Minibinder design against an HTH araC/xylS-type domain-containing protein

The target was an HTH araC/xylS-type domain-containing protein from an unclassified Bosea.

Target sequence: MPKPQKRDNTYYLDRLKRDHPKIHADYLAGKFLSALQAFEAAGLKKRRSRLQELKSAWQAASSAEKVEFLRWLKIAAGTPTVATSSPPIAIDGLLQPWAKARIREIVKAKCLTSADLMQELGFERHDTSLFRALARENRITPDLVIALDKWLVVHAGL

Starting binder: SSYFYLMSPKEREDMEEFTKLDIKYLREKGLLKTEEDKIQMINDLAIFFPAEYVKKAVEKYLNQ

Folding the sequences together gives this model.
């Protein structure tokens, strides 16, 4: 019989022992998280992208594991940049009161006029739409919401 | 902070342009009918511009 189409850990461990004895010794000493990691260090298997690994693990996970991962992700999302987009700064184009207060705080700290703020956001200085939204509860465009969200992230430390 | 006197000439020009545009907007929407509407417009603009300059600009451009 020809050798199997899929090679198992035994095949790669034998190859690791024969061709890469130092890495094999390190594997037995527990210096790798898995046999796969040792194989990758020896160049015996190609490393998959982190994203591909996450997708494969998700597809294989049980329903209970998926629920636990989502619970963990809610906590972890509070640490990565995803947490900077939650909560939304606007609903149906209306800036939320906390977002307006925060915009006003930053504007005061930087001594910006409304025109200066619009220019920082990448819009025409004399576009009065943001001024009206801050003063009068007017709706703003989605593009302006996106720009403000980014601007608030940049200025989170003020 | 009271930095109103530190506004650049460009910021002053911006204030006048905002005042003109806001008067036009409010008139087009039928939202500038009473003295109370005028006072509210001045107060809104004064969030971002010195109130004394806003008052003068509003008086100037309402008559145009």
């Amino acid at each position: 019989m020809p050798k199997p189409q899929k090679r198992d850990n035994t095949y790669y461990l034998d190859r690791l022992k024969r061709d890469h004895p130092k890495i094999h010794a390190d594997y037995l000493a527990g210096k790798f998280l898995s046999a796969l990691q040792a194989f990758e260090a020896a160049g015996l298997k190609k490393r998959r992208s982190r994203l591909q690994e996450l997708k494969s693990a998700w597809q294989a996970a049980s329903s209970a594991e998926k629920v636990e991962f989502l619970r963990w992700l809610k906590i972890a999302a509070g640490t990565p940049t995803v947490a900077t987009s939650s909560p939304p700064i606007a609903i149906d184009g209306l800036l939320q009161p906390w977002a307006k207060a925060r915009i006003r705080e930053i504007v005061k700290a930087k001594c910006l006029t409304s025109a200066d703020l619009m220019q920082e956001l990448g819009f025409e200085r004399h576009d009065t739409s943001l001024f009206r939204a801050l003063a009068r509860e007017n709706r703003i465009t989605p593009d302006l919401v996106i720009a403000l969200d980014k601007w608030l992230v940049v200025h989170a430390g003020l | 902070s009271s930095y109103f006197y530190l506004m650049s000439p460009k910021e002053r020009e911006d204030m006048e342009e905002f005042t003109k545009l806001d008067i036009k907007y409010l008139r087009e929407k039928g939202l500038l009918k009473t003295e109370e509407d005028k006072i509210q417009m001045i107060n809104d603009l004064a969030i971002f511009f010195p109130a004394e300059y806003v008052k003068k600009a509003v008086e100037k451009y309402l008559n145009q």

All structures and binding effects described here were predicted by computation, with no experimental measurement behind them.

The first variant was K10R/D44E/F49Y. In the starting binder, Lys10 on helix 1 lay against the target's like-charged Arg125 (residues numbered above 100 belong to the target throughout). Asp44 on helix 2 touched Phe131 and Ala135 and formed a salt bridge with Arg136, while Phe49, in the following loop, rested on Thr113. Predicted binding was weaker, so the starting design remained the baseline. Arg10 found a salt bridge with Asp116, and Glu44 and Tyr49 kept their predecessors' partners, but the binder's Asp22 lost its bridge to Arg136. No single substitution could be blamed.

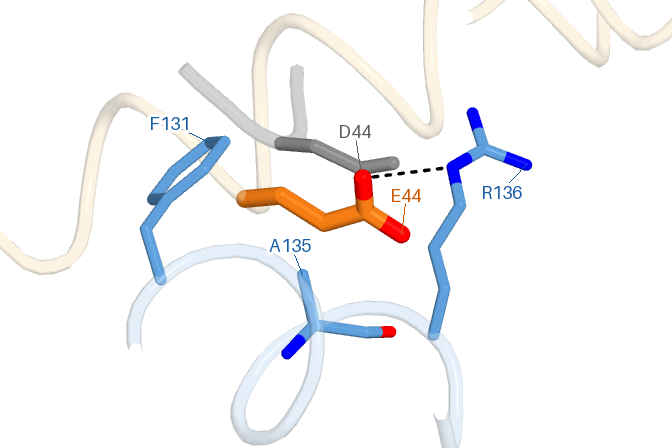
D44E near target Phe131, Ala135 and Arg136, with the old side chain in gray, the new one in orange and target residues in blue. The close-ups each come from a single predicted structure, whose polar contacts are dashed; the text counts only contacts that most of the models share.

E11Q changed a helix 1 glutamate that sat close to the target's Asp116. The substitution was expected to enhance affinity and was carried forward. Gln11 hydrogen-bonded to Asp116, so the gain probably came from replacing a repulsion between carboxylates with a neutral amide of similar size that could donate a hydrogen bond.

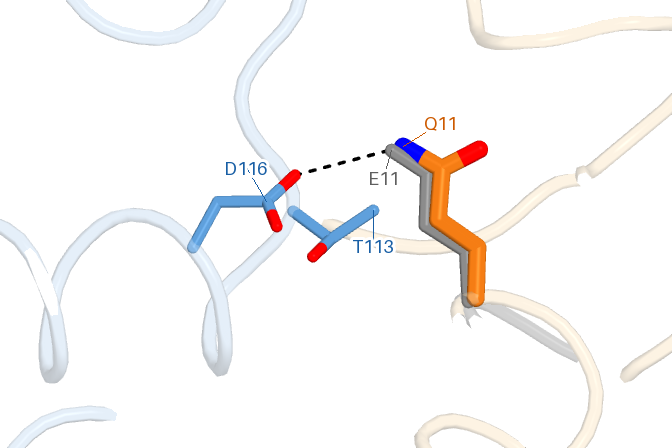
E11Q beside target Thr113 and Asp116.

In F4Y/D14L/M41Q, the binder's Phe4 had touched Cys111, and Met41 had only grazed Arg136. Asp14 on helix 1 had contacted Ala115, hydrogen-bonded to His126 and paired with Arg125, despite lying near Asp116. The variant was predicted to destabilize the complex severely. It could not be placed reliably on the target. Leucine cannot make the polar interactions of Asp14, a plausible cause, though the other substitutions may have contributed.

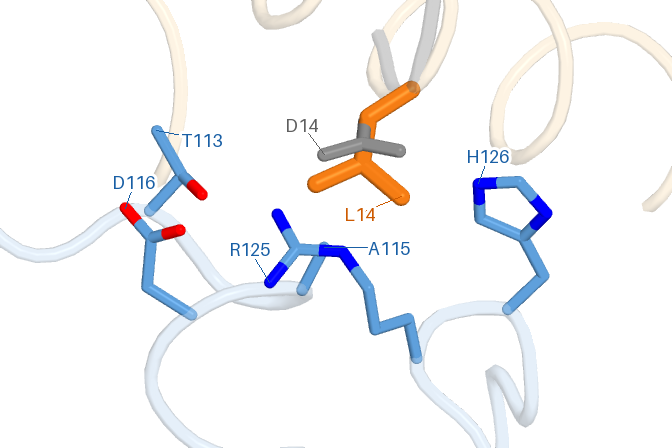
D14L, with the variant overlaid on the earlier pose, near target Ala115, Asp116, Arg125 and His126.

K10R/D22Y altered the lysine beside Arg125 and a helix 1 aspartate that touched Phe131 and formed a salt bridge with Arg136. The predicted effect was positive, and both substitutions joined Gln11 in the baseline. Tyr22 lay against Phe131 and Arg132 and hydrogen-bonded to Arg136, while Arg10 behaved much like the lysine. An aromatic ring with a polar tip seems suited to this patch of phenylalanine and arginines, although D22Y was not tested alone.

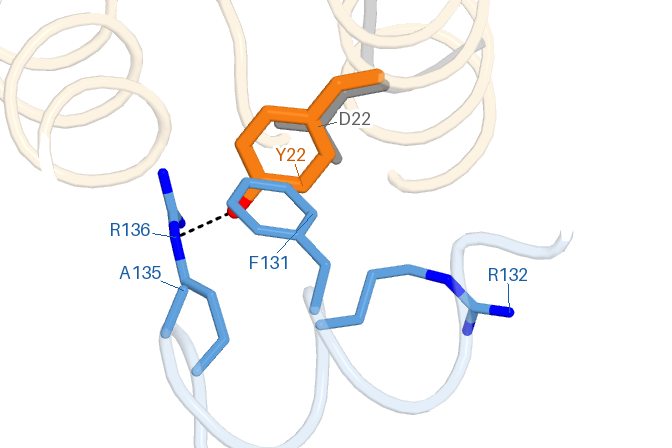
D22Y among target Phe131, Arg132, Ala135 and Arg136.

Further along helix 1, L21I/Y25E replaced a leucine that touched Thr128 and a tyrosine that lay against Arg132 and hydrogen-bonded to Asn138. Predicted binding was much weaker. Ile21 still met Thr128, and Glu25 gained a hydrogen bond to Thr128 and a salt bridge with Arg132, but the Asn138 bond was gone and the binder's Asp14 no longer packed against His126. The new polar contacts apparently did not make up for these losses.

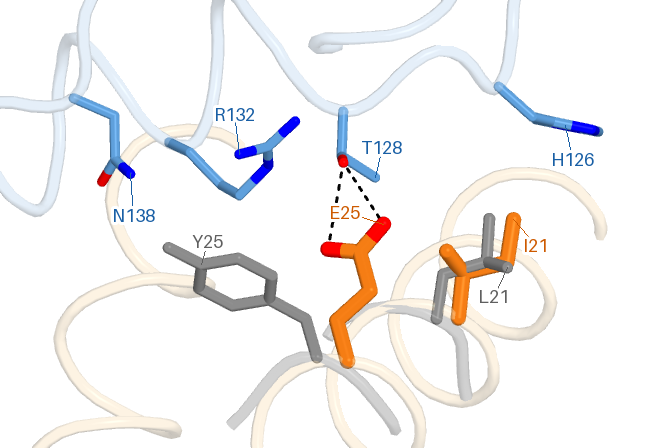
Y25E and L21I with target His126, Thr128, Arg132 and Asn138.

Y5K/K29E/D44E combined changes at Tyr5 and Lys29, neither in steady contact with the target, with lengthening of Asp44, which touched Ala135 and paired with Arg136. This set was expected to reduce affinity. Lys5 and Glu29 made no lasting contacts either. Glu44 kept the salt bridge, but the binder's Ile47 lost touch with Ala135, so the longer acid may have disturbed the seating of helix 2.

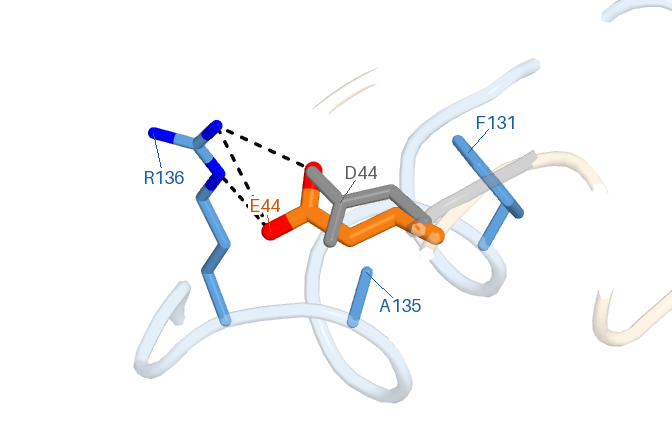
D44E next to target Phe131, Ala135 and Arg136.

Y3F/Y25R/I47T involved Tyr3, which brushed Lys108, Tyr25 at Arg132 and Asn138, and Ile47 on helix 2, which packed against Arg104 and Ala135. The predicted effect was strongly negative, and no dependable bound structure emerged. An arginine facing Arg132 could have been repelled, and threonine offered less nonpolar surface than isoleucine, but these possibilities could not be separated.

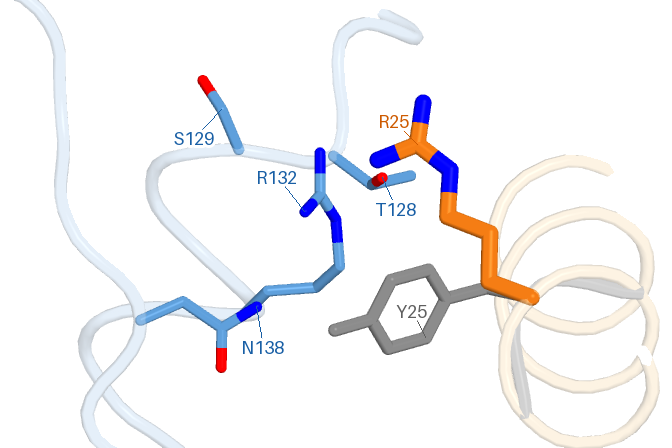
Y25R, superimposed on the earlier pose, with target Thr128, Ser129, Arg132 and Asn138.

With Y3D/Q11D/F18L, the peripheral Tyr3 changed along with Gln11, which touched Thr113 and bonded to Asp116, and Phe18, a helix 1 residue nestled among Ser114, Ala115, His126, Thr128 and Phe131. A large reduction in affinity was expected. The binder's position was too uncertain to assign contacts. Returning an acid to position 11 may have revived the repulsion from Asp116, while the part played by the other substitutions was unclear.

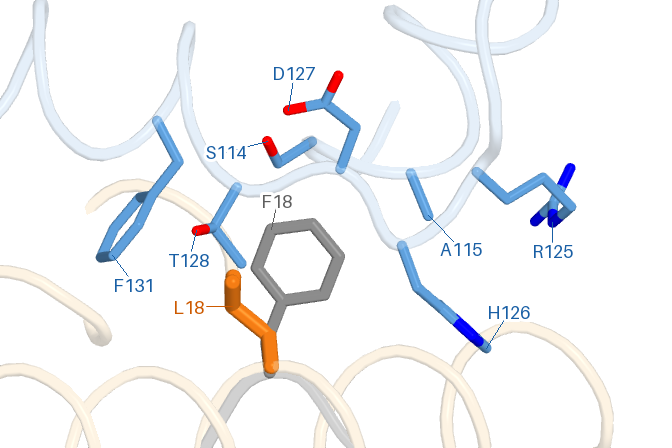
F18L, overlaid on the earlier pose, with target residues including Ser114, Ala115, His126, Thr128 and Phe131.

D44E/F49Y revisited the aspartate paired with Arg136 and the phenylalanine on Thr113. Together they were predicted to destabilize the complex greatly. Both new side chains kept the old partners, yet on helix 1 Arg10 lost its packing against Arg125, Gln11 its bond to Asp116 and Asp14 its contact with Ala115. Small additions at one site may thus have shifted the binder as a whole. Every variant containing Glu44 had a negative predicted effect, though none carried it alone.

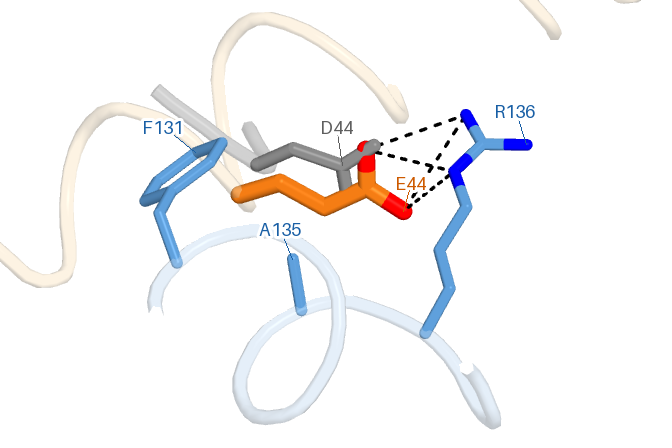
D44E with target Phe131, Ala135 and Arg136.

Y25E was then made by itself, replacing the tyrosine that met Arg132 and Asn138. Predicted binding became far weaker. Glu25 touched Arg132 and formed a salt bridge with it, but did not reach Asn138. In this background, an exposed ion pair seemed a poor exchange for the broad contact of an aromatic ring.

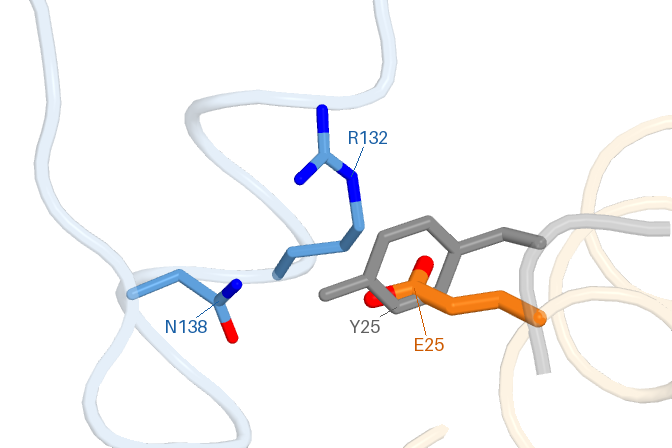
Y25E near target Arg132 and Asn138.

Y61V shortened a helix 3 residue that had no steady contact with the target. Its predicted effect was negative. Val61 was also away from the interface, and the binder's Asp14 lost its packing against His126. An indirect effect on the fold was possible, since valine favors helices poorly, but the contacts gave no clear explanation.

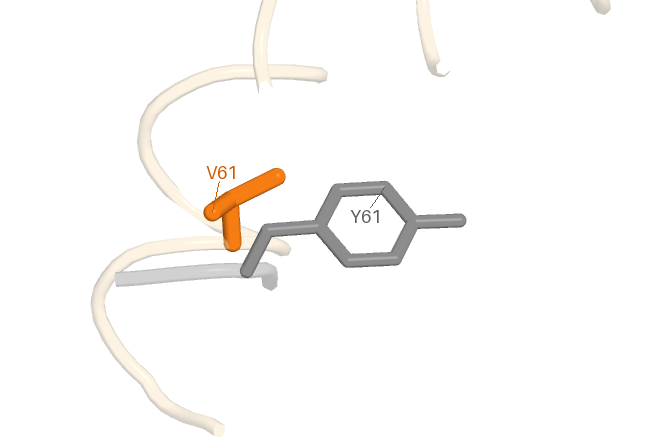
Y61V, with no target residue close enough to be drawn.

S1E/F48Y/F49R changed the free N-terminal serine, Phe49 on Thr113, and Phe48, which lay in a largely nonpolar patch formed by Val107, Thr113, Ser114, Phe131 and Leu134. Affinity was expected to fall sharply. Tyr48 lost Thr113 and Leu134, neither Glu1 nor Arg49 held a target contact, and Asp14 came away from His126. Adding a hydroxyl and a charge to this hydrophobic part of the binder probably spoiled its fit.

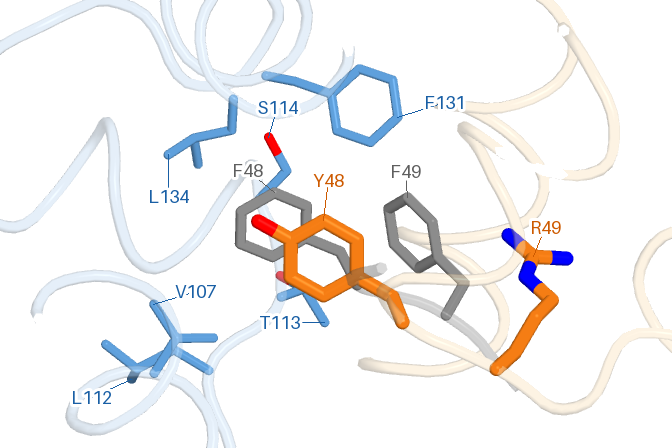
F48Y and F49R with target Val107, Thr113, Ser114, Phe131 and Leu134.

In Y3N/I47A/F48Y, the substitutions fell on Tyr3 near Lys108, Ile47 against Arg104 and Ala135, and Phe48 in the same nonpolar patch. The predicted effect was again strongly negative, with no well-defined binding arrangement. Trimming Ile47 while making its neighbor more polar likely undermined the packing of helix 2, though neither change was isolated.

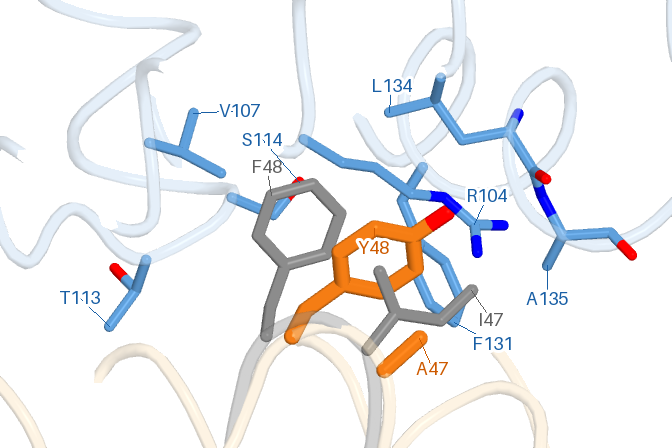
F48Y and I47A, overlaid on the earlier pose, with target Arg104, Val107, Phe131, Leu134 and Ala135.

E17H/L45I/I47Q replaced Glu17, which touched His126, Leu45, which touched Phe131, and Ile47 at Arg104 and Ala135. Much weaker binding was predicted, and the binder could not be positioned with confidence. All variants that removed Ile47 shared this result, suggesting a need for a bulky nonpolar side chain there, although each included other substitutions.

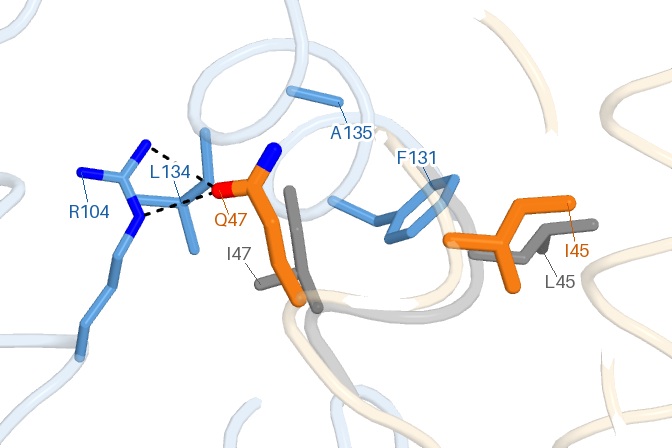
I47Q and L45I near target Arg104, Phe131, Leu134 and Ala135.

F18S/Y25F/Q40L removed the Phe18 ring from its site between Ser114 and Phe131, took the hydroxyl off Tyr25, which bonded to Asn138, and changed Gln40, which skimmed Arg136. Predicted binding was essentially unchanged, and the baseline was retained. Ser18 hydrogen-bonded to Ser114, Phe25 stayed on Arg132, and Leu40 remained marginal. The binder's Gln11 and Asp14 traded their hydrogen bonds to Asp116 and His126 for ones to the Cys111 backbone and Thr113. This rearrangement may have offset the lost packing; neither the Phe18 ring nor the Asn138 bond was indispensable in this combination.

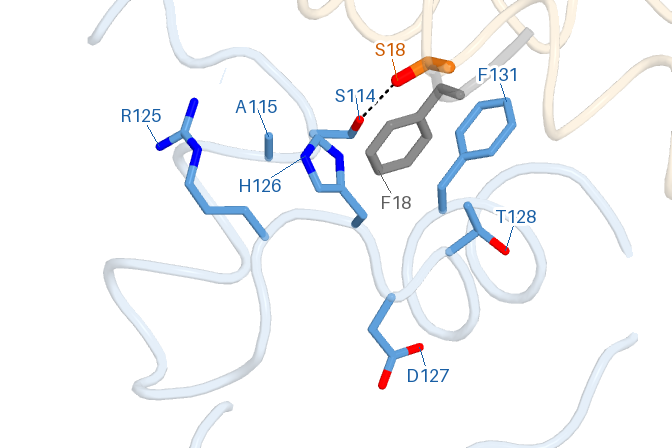
F18S with target residues including Ser114, Ala115, His126, Thr128 and Phe131.

L21I/Y25E/K29E brought together changes at Leu21 on Thr128, Tyr25 at Arg132 and Asn138, and Lys29, a helical turn further on and without a steady target contact. The combination was predicted to stabilize the complex and became the baseline. Glu25 and Glu29 both formed salt bridges with Arg132, Glu25 also bonded to Thr128, and Ile21 moved to His126. Elsewhere, Arg10 paired with Asp116, Gln11 switched to the Cys111 backbone and Asp14 bonded to Thr113. Adding K29E therefore reversed the large predicted loss from L21I/Y25E. Lys29 may have competed for Glu25 or repelled Arg132, whereas a second acid could help hold that arginine.

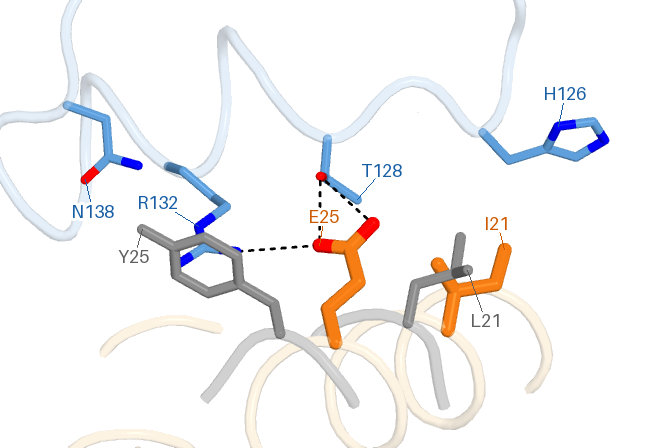
Y25E and L21I alongside target His126, Thr128, Arg132 and Asn138.

This was the best design overall. It carried K10R/E11Q/L21I/D22Y/Y25E/K29E, had a confidently modelled interface, and was predicted to bind much more strongly than the starting binder.

Final binder: SSYFYLMSPRQREDMEEFTKIYIKELREEGLLKTEEDKIQMINDLAIFFPAEYVKKAVEKYLNQ

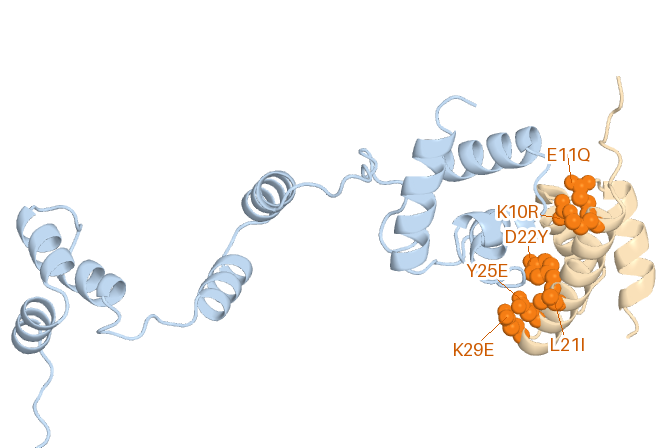
The final complex, with the target in pale blue, the binder in pale orange and side chains that differ from the start as orange spheres.

The predictions favored a hydrophobic center on the binder, with Leu45, Ile47 and Phe48 covering the target's Val107, Phe131, Leu134 and Ala135, and Phe49 on Thr113. Variants with smaller or more polar residues at positions 47 to 49 fared poorly. Phe18 added packing, but could be replaced in one combination. Toward Arg136, the favored pairing was Tyr22 with the short acid Asp44, rather than Glu44.

Along helix 1, the predictions favored a neutral amide at position 11, where an acid would face Asp116, and Asp14 to pair with Arg125. Arg10 could reach Asp116, though its own benefit was not established. The target's Arg132 was served by an aromatic residue at position 25 or, better, by Glu25 and Glu29 together in the presence of Ile21. Glu25 with Lys29 left in place was strongly disfavored, as was the variant with Arg25, so the charges at positions 25 and 29 are best chosen together.